# Designing a minibinder against a Bradyrhizobium NTF2 family protein

The target was a nuclear transport factor 2 (NTF2) family protein from Bradyrhizobium.

Target sequence: MTELPNLHPAAAASLEKWHAMIAGKDLGDLPSITHPEVVFHMPTAINPYHGIEPLVLTMSNAVQIFEEFSYHRQAATADGRNVVLEFSAKVGGKMAKGVDFIRFDGAGKIVELEVMMRPLSGAQALATEMAKRISGALPAESEVK

Starting minibinder sequence: SAFGSYKGRSPEALRRALAQLMAQAARRLEYFERKAREILEKAARGEDPEEVEEELRNKERSFEFAVQFYASNLAKALRELARQ

All structures and binding outcomes here were predicted by computer, and none was measured in an experiment.

## 1. A2P

The A2P design was expected to bind more strongly than the starting one. In the binder's N-terminal loop, A2 had only grazed target D26, whereas P2 rested against target G28. Proline's ring restricts the backbone, so it may have steadied the loop while offering a small nonpolar surface to the glycine. This became the working design.

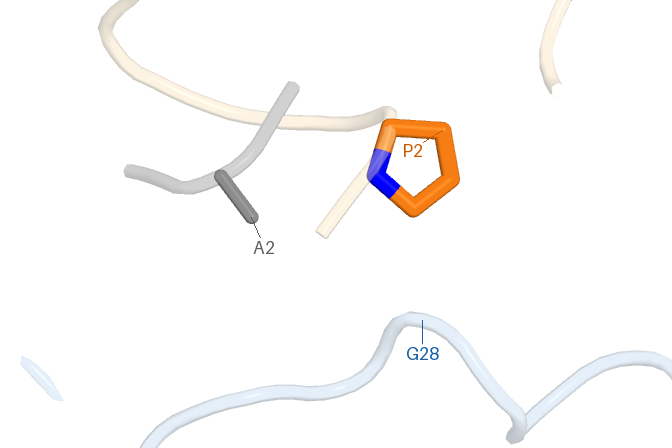
A2P near target G28, with the old binder laid onto the new pose, the old side chain gray, the new one orange and the target blue. The close-ups each come from a single predicted structure, whose polar contacts are dashed; the description keeps to bonds found in a majority of the models.

## 2. R28H

Taken on its own, R28H appeared to disfavor predicted binding severely. From binder helix 1, R28 had lain against target I52 and E53 and formed a salt bridge with E53. With histidine, the binder could not be placed reliably. Histidine is shorter and mostly uncharged at neutral pH, so it probably supplied neither the reach nor the charge. R28 was kept.

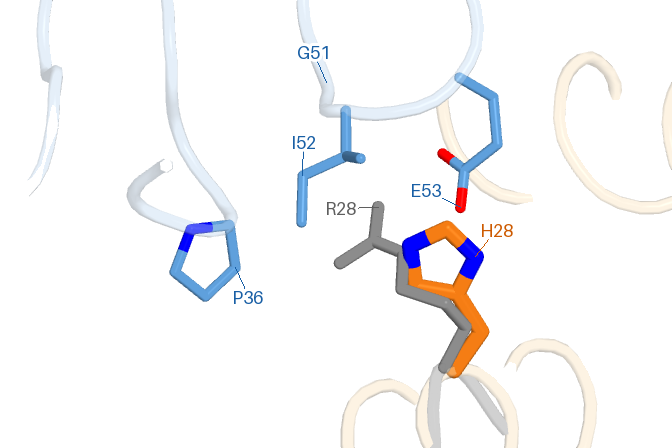
R28H laid onto the earlier design's pose, with target P36, G51, I52 and E53.

## 3. K59R

Incorporating K59R was predicted to leave affinity about the same. K59, on binder helix 2, had formed a salt bridge with E37 in a target loop, and R59 did likewise. One long, positive side chain evidently stood in for another, and the working design kept its lysine.

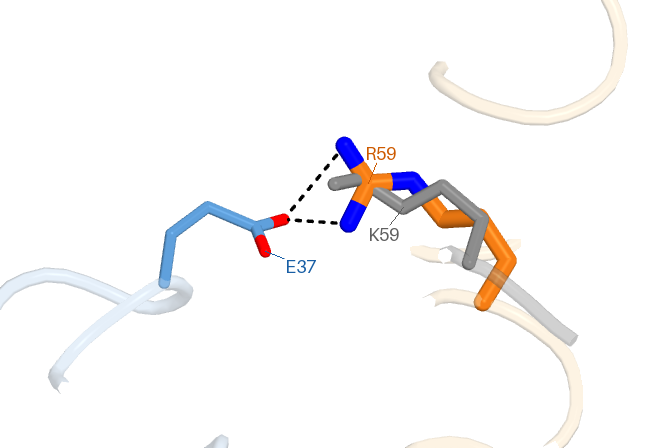
K59R beside target E37.

## 4. F69L

If tested, F69L was expected to come out far behind the working design. Leucine at this helix 2 position touched the same target residues as phenylalanine had: E53, V56 and L57. The pose shifted, however, and binder P2, Q24 and Y31 lost their packing against target G28, P31 and E37, respectively.

New contacts did not compensate: binder N58 met target H50, binder S62 hydrogen-bonded to the H50 backbone, and binder F65 met target Y49. The broad aromatic ring may have been needed to seat the whole binder, and F69 stayed.

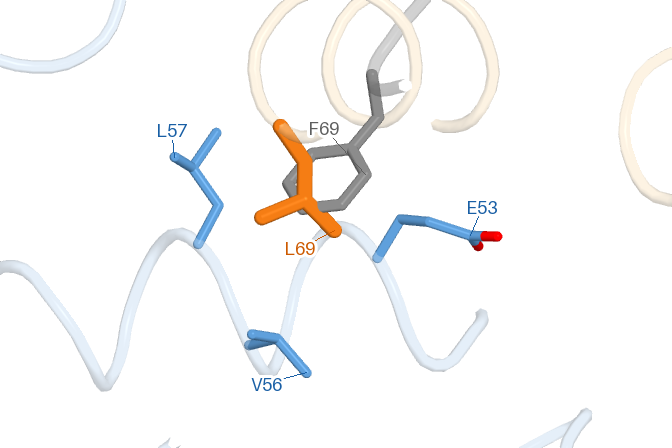
F69L with target E53, V56 and L57.

## 5. R28Q

For R28Q, the predicted verdict was a greatly impaired binder. No dependable pose emerged to replace the one in which R28 met target I52 and E53. Glutamine can donate hydrogen bonds but cannot form a salt bridge, so this result, like that for histidine, suggested a need for a long, positive side chain. The replacement was dropped.

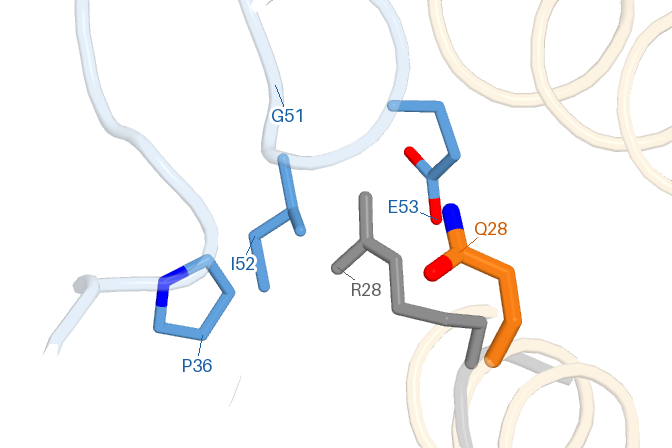
R28Q laid onto the earlier design's pose, with target P36, G51, I52 and E53.

## 6. Y70W

For the Y70W design, binding was expected to be weaker than the working design's. Y70, on binder helix 2, had both leaned on target E53 and hydrogen-bonded to it. W70 kept both interactions, so the contacts did not explain the loss. Perhaps the bulkier indole, which donates through a ring NH, fitted less comfortably than tyrosine with its terminal hydroxyl. Y70 was retained.

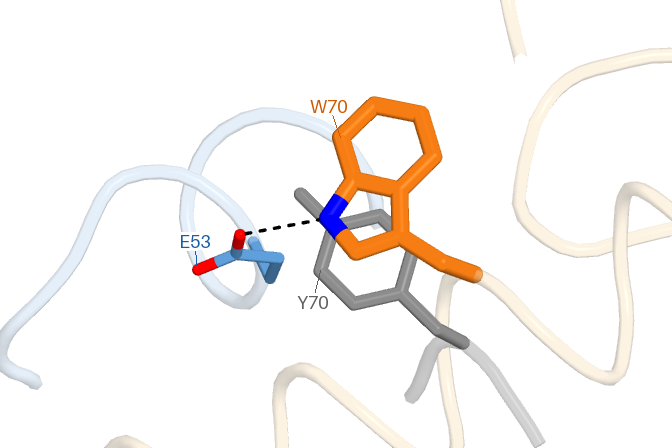
Y70W beside target E53.

## 7. P2Q

By itself, P2Q appeared to disfavor modelled binding. The contact between binder P2 and target G28 gave way to a backbone hydrogen bond between Q2 and target N61. The pose moved, binder S1 lost its hydrogen bond to target D26, and binder F3 and Y31 lost their packing against target P31 and E37, respectively. A more flexible residue plausibly let the loop wander. The proline stayed.

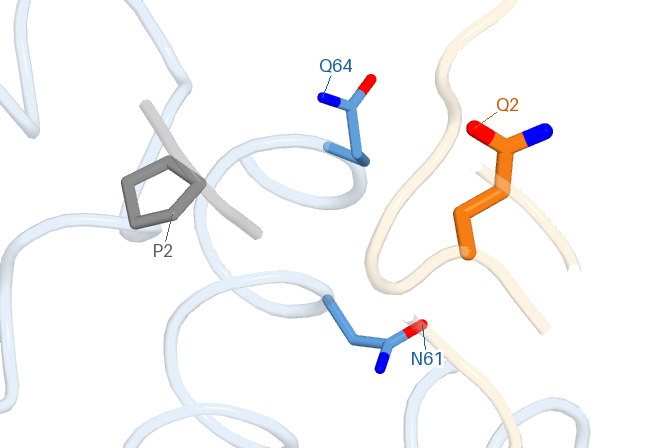
P2Q with target N61 and Q64, the old binder laid onto the new pose.

## 8. K59H

Incorporating K59H was predicted to boost affinity. Binder K59 had formed a salt bridge with target E37, while H59 made no lasting contact with the target, so the contacts did not account for the gain. Together with K59R, this suggested that the bridge was dispensable, as can happen when an ion pair scarcely repays the cost of shedding water and immobilizing a long side chain. K59H joined A2P in the working design.

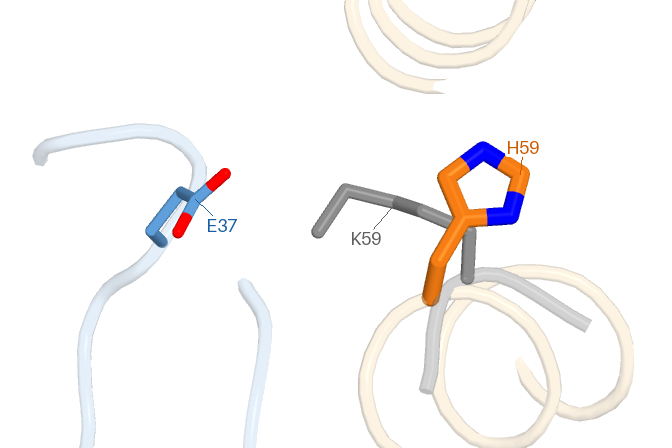
K59H with target E37.

## 9. P2T

Put to the test, P2T was expected to fall behind the working design. Binder P2 by now only brushed target G28, and T2 instead brushed target S60 in a shifted pose. Because proline mattered even with so little contact, its advantage over alanine, glutamine and threonine probably lay in backbone shape and rigidity. P2 was kept.

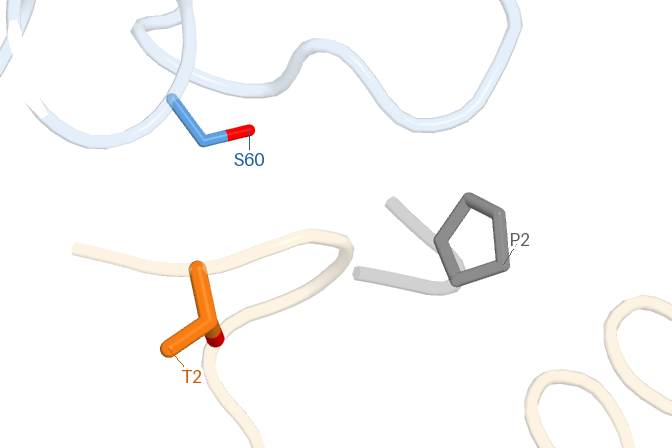
P2T near target S60, the old binder laid onto the new pose.

## 10. F3Y

Taken alone, F3Y appeared neutral for predicted binding. In the binder loop, F3 had covered target G28, P31 and V56. Y3 kept G28 and V56 and exchanged P31 for L27. This largely nonpolar patch seemed to accept either aromatic ring, with no clear benefit from the hydroxyl. The working design retained F3.

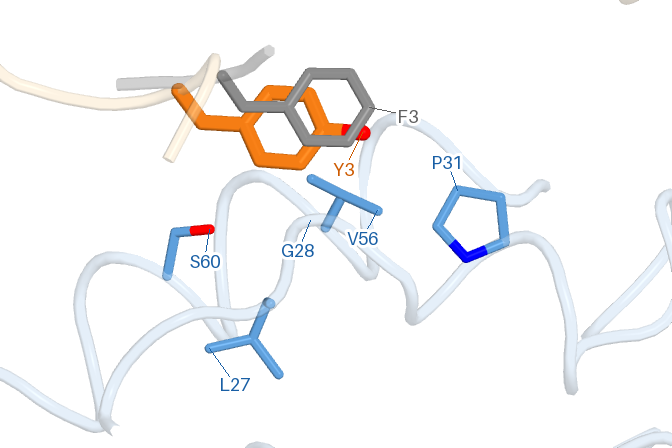
F3Y among target L27, G28, P31, V56 and S60.

## 11. R28Q

R28Q, now made in the design carrying H59, drew the computed verdict of a severely impaired binder. Arginine had still provided packing against target I52 and E53 and the salt bridge to E53, and without it the binder again had no trustworthy placement. Unlike the charge at position 59, this one seemed central to the interface. R28 remained.

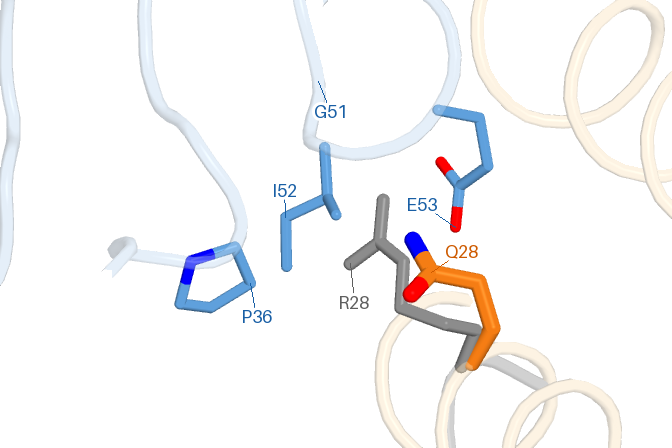
R28Q overlaid on the earlier design's pose, with target P36, G51, I52 and E53.

## 12. Y70Q

The Y70Q design was expected to bind far more weakly than the working design. Binder Y70 had supplied packing and a hydrogen bond to target E53, but with Q70 no reliable complex was found. Glutamine is also a hydrogen-bond donor, so the rigid ring was probably what it lacked. That reading fitted the milder loss with tryptophan, and tyrosine stayed.

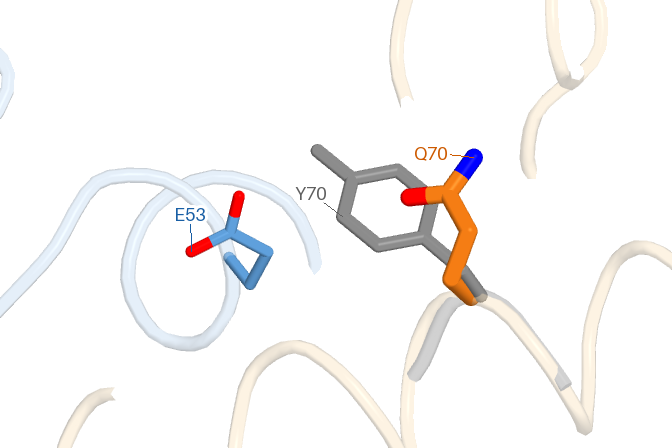
Y70Q laid onto the earlier design's pose, beside target E53.

## 13. Q24W

Incorporating Q24W was predicted to reduce affinity. Q24, on binder helix 1, had rested on target P31, and W24 did the same, leaving the loss unexplained by contacts. Aromatic rings often stack well on proline, but here the added bulk found no new partner. The working design kept Q24.

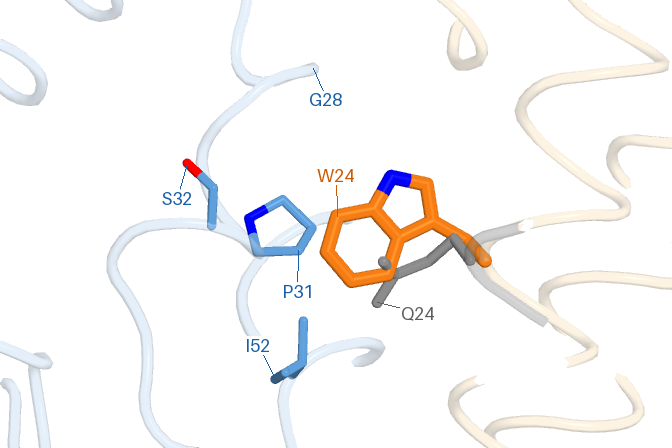
Q24W with target G28, P31, S32 and I52.

## 14. Y31F

In a test, Y31F was expected to trail the working design. From binder helix 1, Y31 had lain against target P36 and E37 and hydrogen-bonded to E37. F31 kept the packing but had no hydroxyl for that bond. The pose shifted, binder R61 gained packing and a salt bridge with target E141, and binder F65 reached target P139. These gains apparently did not make up for a hydrogen bond that may have held helix 1 in register. Y31 was retained.

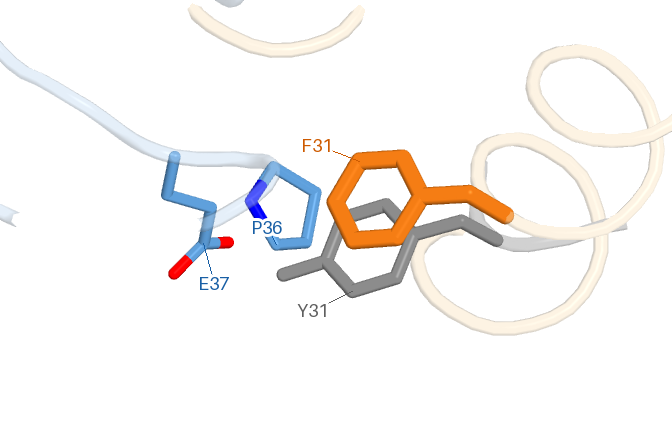
Y31F beside target P36 and E37.

## 15. F3M

The predicted verdict on F3M was an impaired binder. Binder F3 had spanned target G28, P31 and V56, but M3 held only V56. The pose shifted, and binder F65 picked up target P139. Methionine is hydrophobic but narrow and flexible, so the patch seemed to call for the flat face that phenylalanine and tyrosine share. F3 stayed.

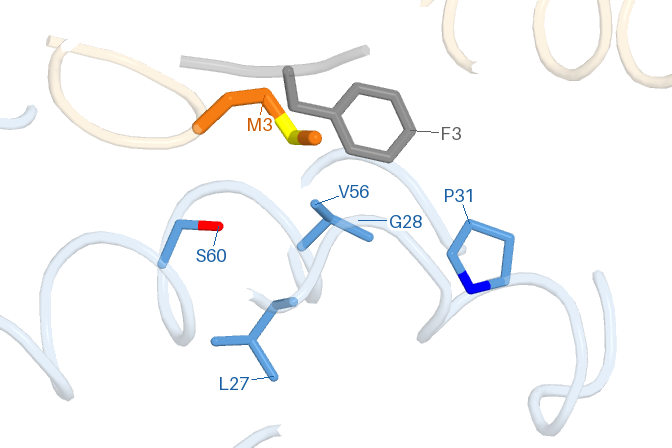
F3M among target L27, G28, P31, V56 and S60.

## 16. S5P

For the S5P design, binding was expected to be stronger than the working design's. Neither S5 nor P5 in the binder loop made a persistent contact with the target, so direct contacts offered no explanation. A second proline may have stiffened the loop that presented F3. The replacement was carried forward.

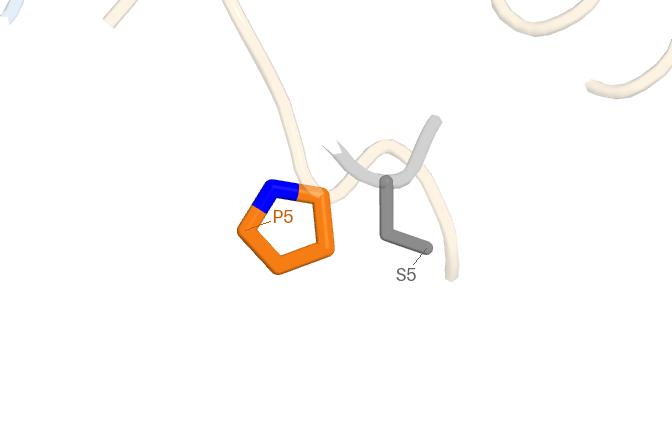
S5P, with no target residue close enough to be drawn.

## The final design and what this target favored

The best design overall was A2P+K59H+S5P. It was predicted to bind far better than the starting design, and its interface was modelled with confidence.

Final sequence: SPFGPYKGRSPEALRRALAQLMAQAARRLEYFERKAREILEKAARGEDPEEVEEELRNHERSFEFAVQFYASNLAKALRELARQ

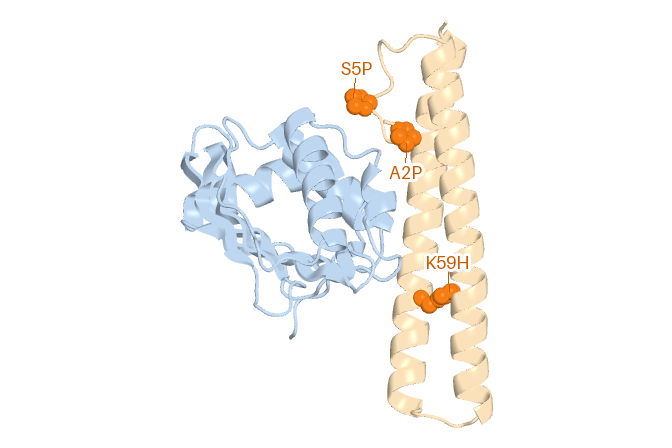
The whole final complex, with the target pale blue, the binder pale orange and the side chains of A2P+K59H+S5P as orange spheres.

The predictions favored a binder built around target E53 and its helix. Binder position 28 called for arginine, with its reach and charge, and position 70 for tyrosine, with both a ring and a hydrogen-bond donor. Position 69 called for phenylalanine against target E53, V56 and L57. Binder F65 lay across target E53, P54, L57 and A137 to P139, binder A66 touched E53, and binder S62 hydrogen-bonded to the backbone of target H50, though these three were never varied.

Around that center, the predictions favored phenylalanine or tyrosine at binder position 3, tyrosine at 31 for its hydrogen bond to target E37, and glutamine over tryptophan at 24. The gains came from positions with little or no target contact in the final design: prolines at 2 and 5, and histidine at 59.

The replacements to avoid, by these predictions, were those that shortened and neutralized R28, removed the aromatic ring at 3, 69 or 70, added bulk at 24 or 70, took away the Y31 hydroxyl, or gave up the proline at 2.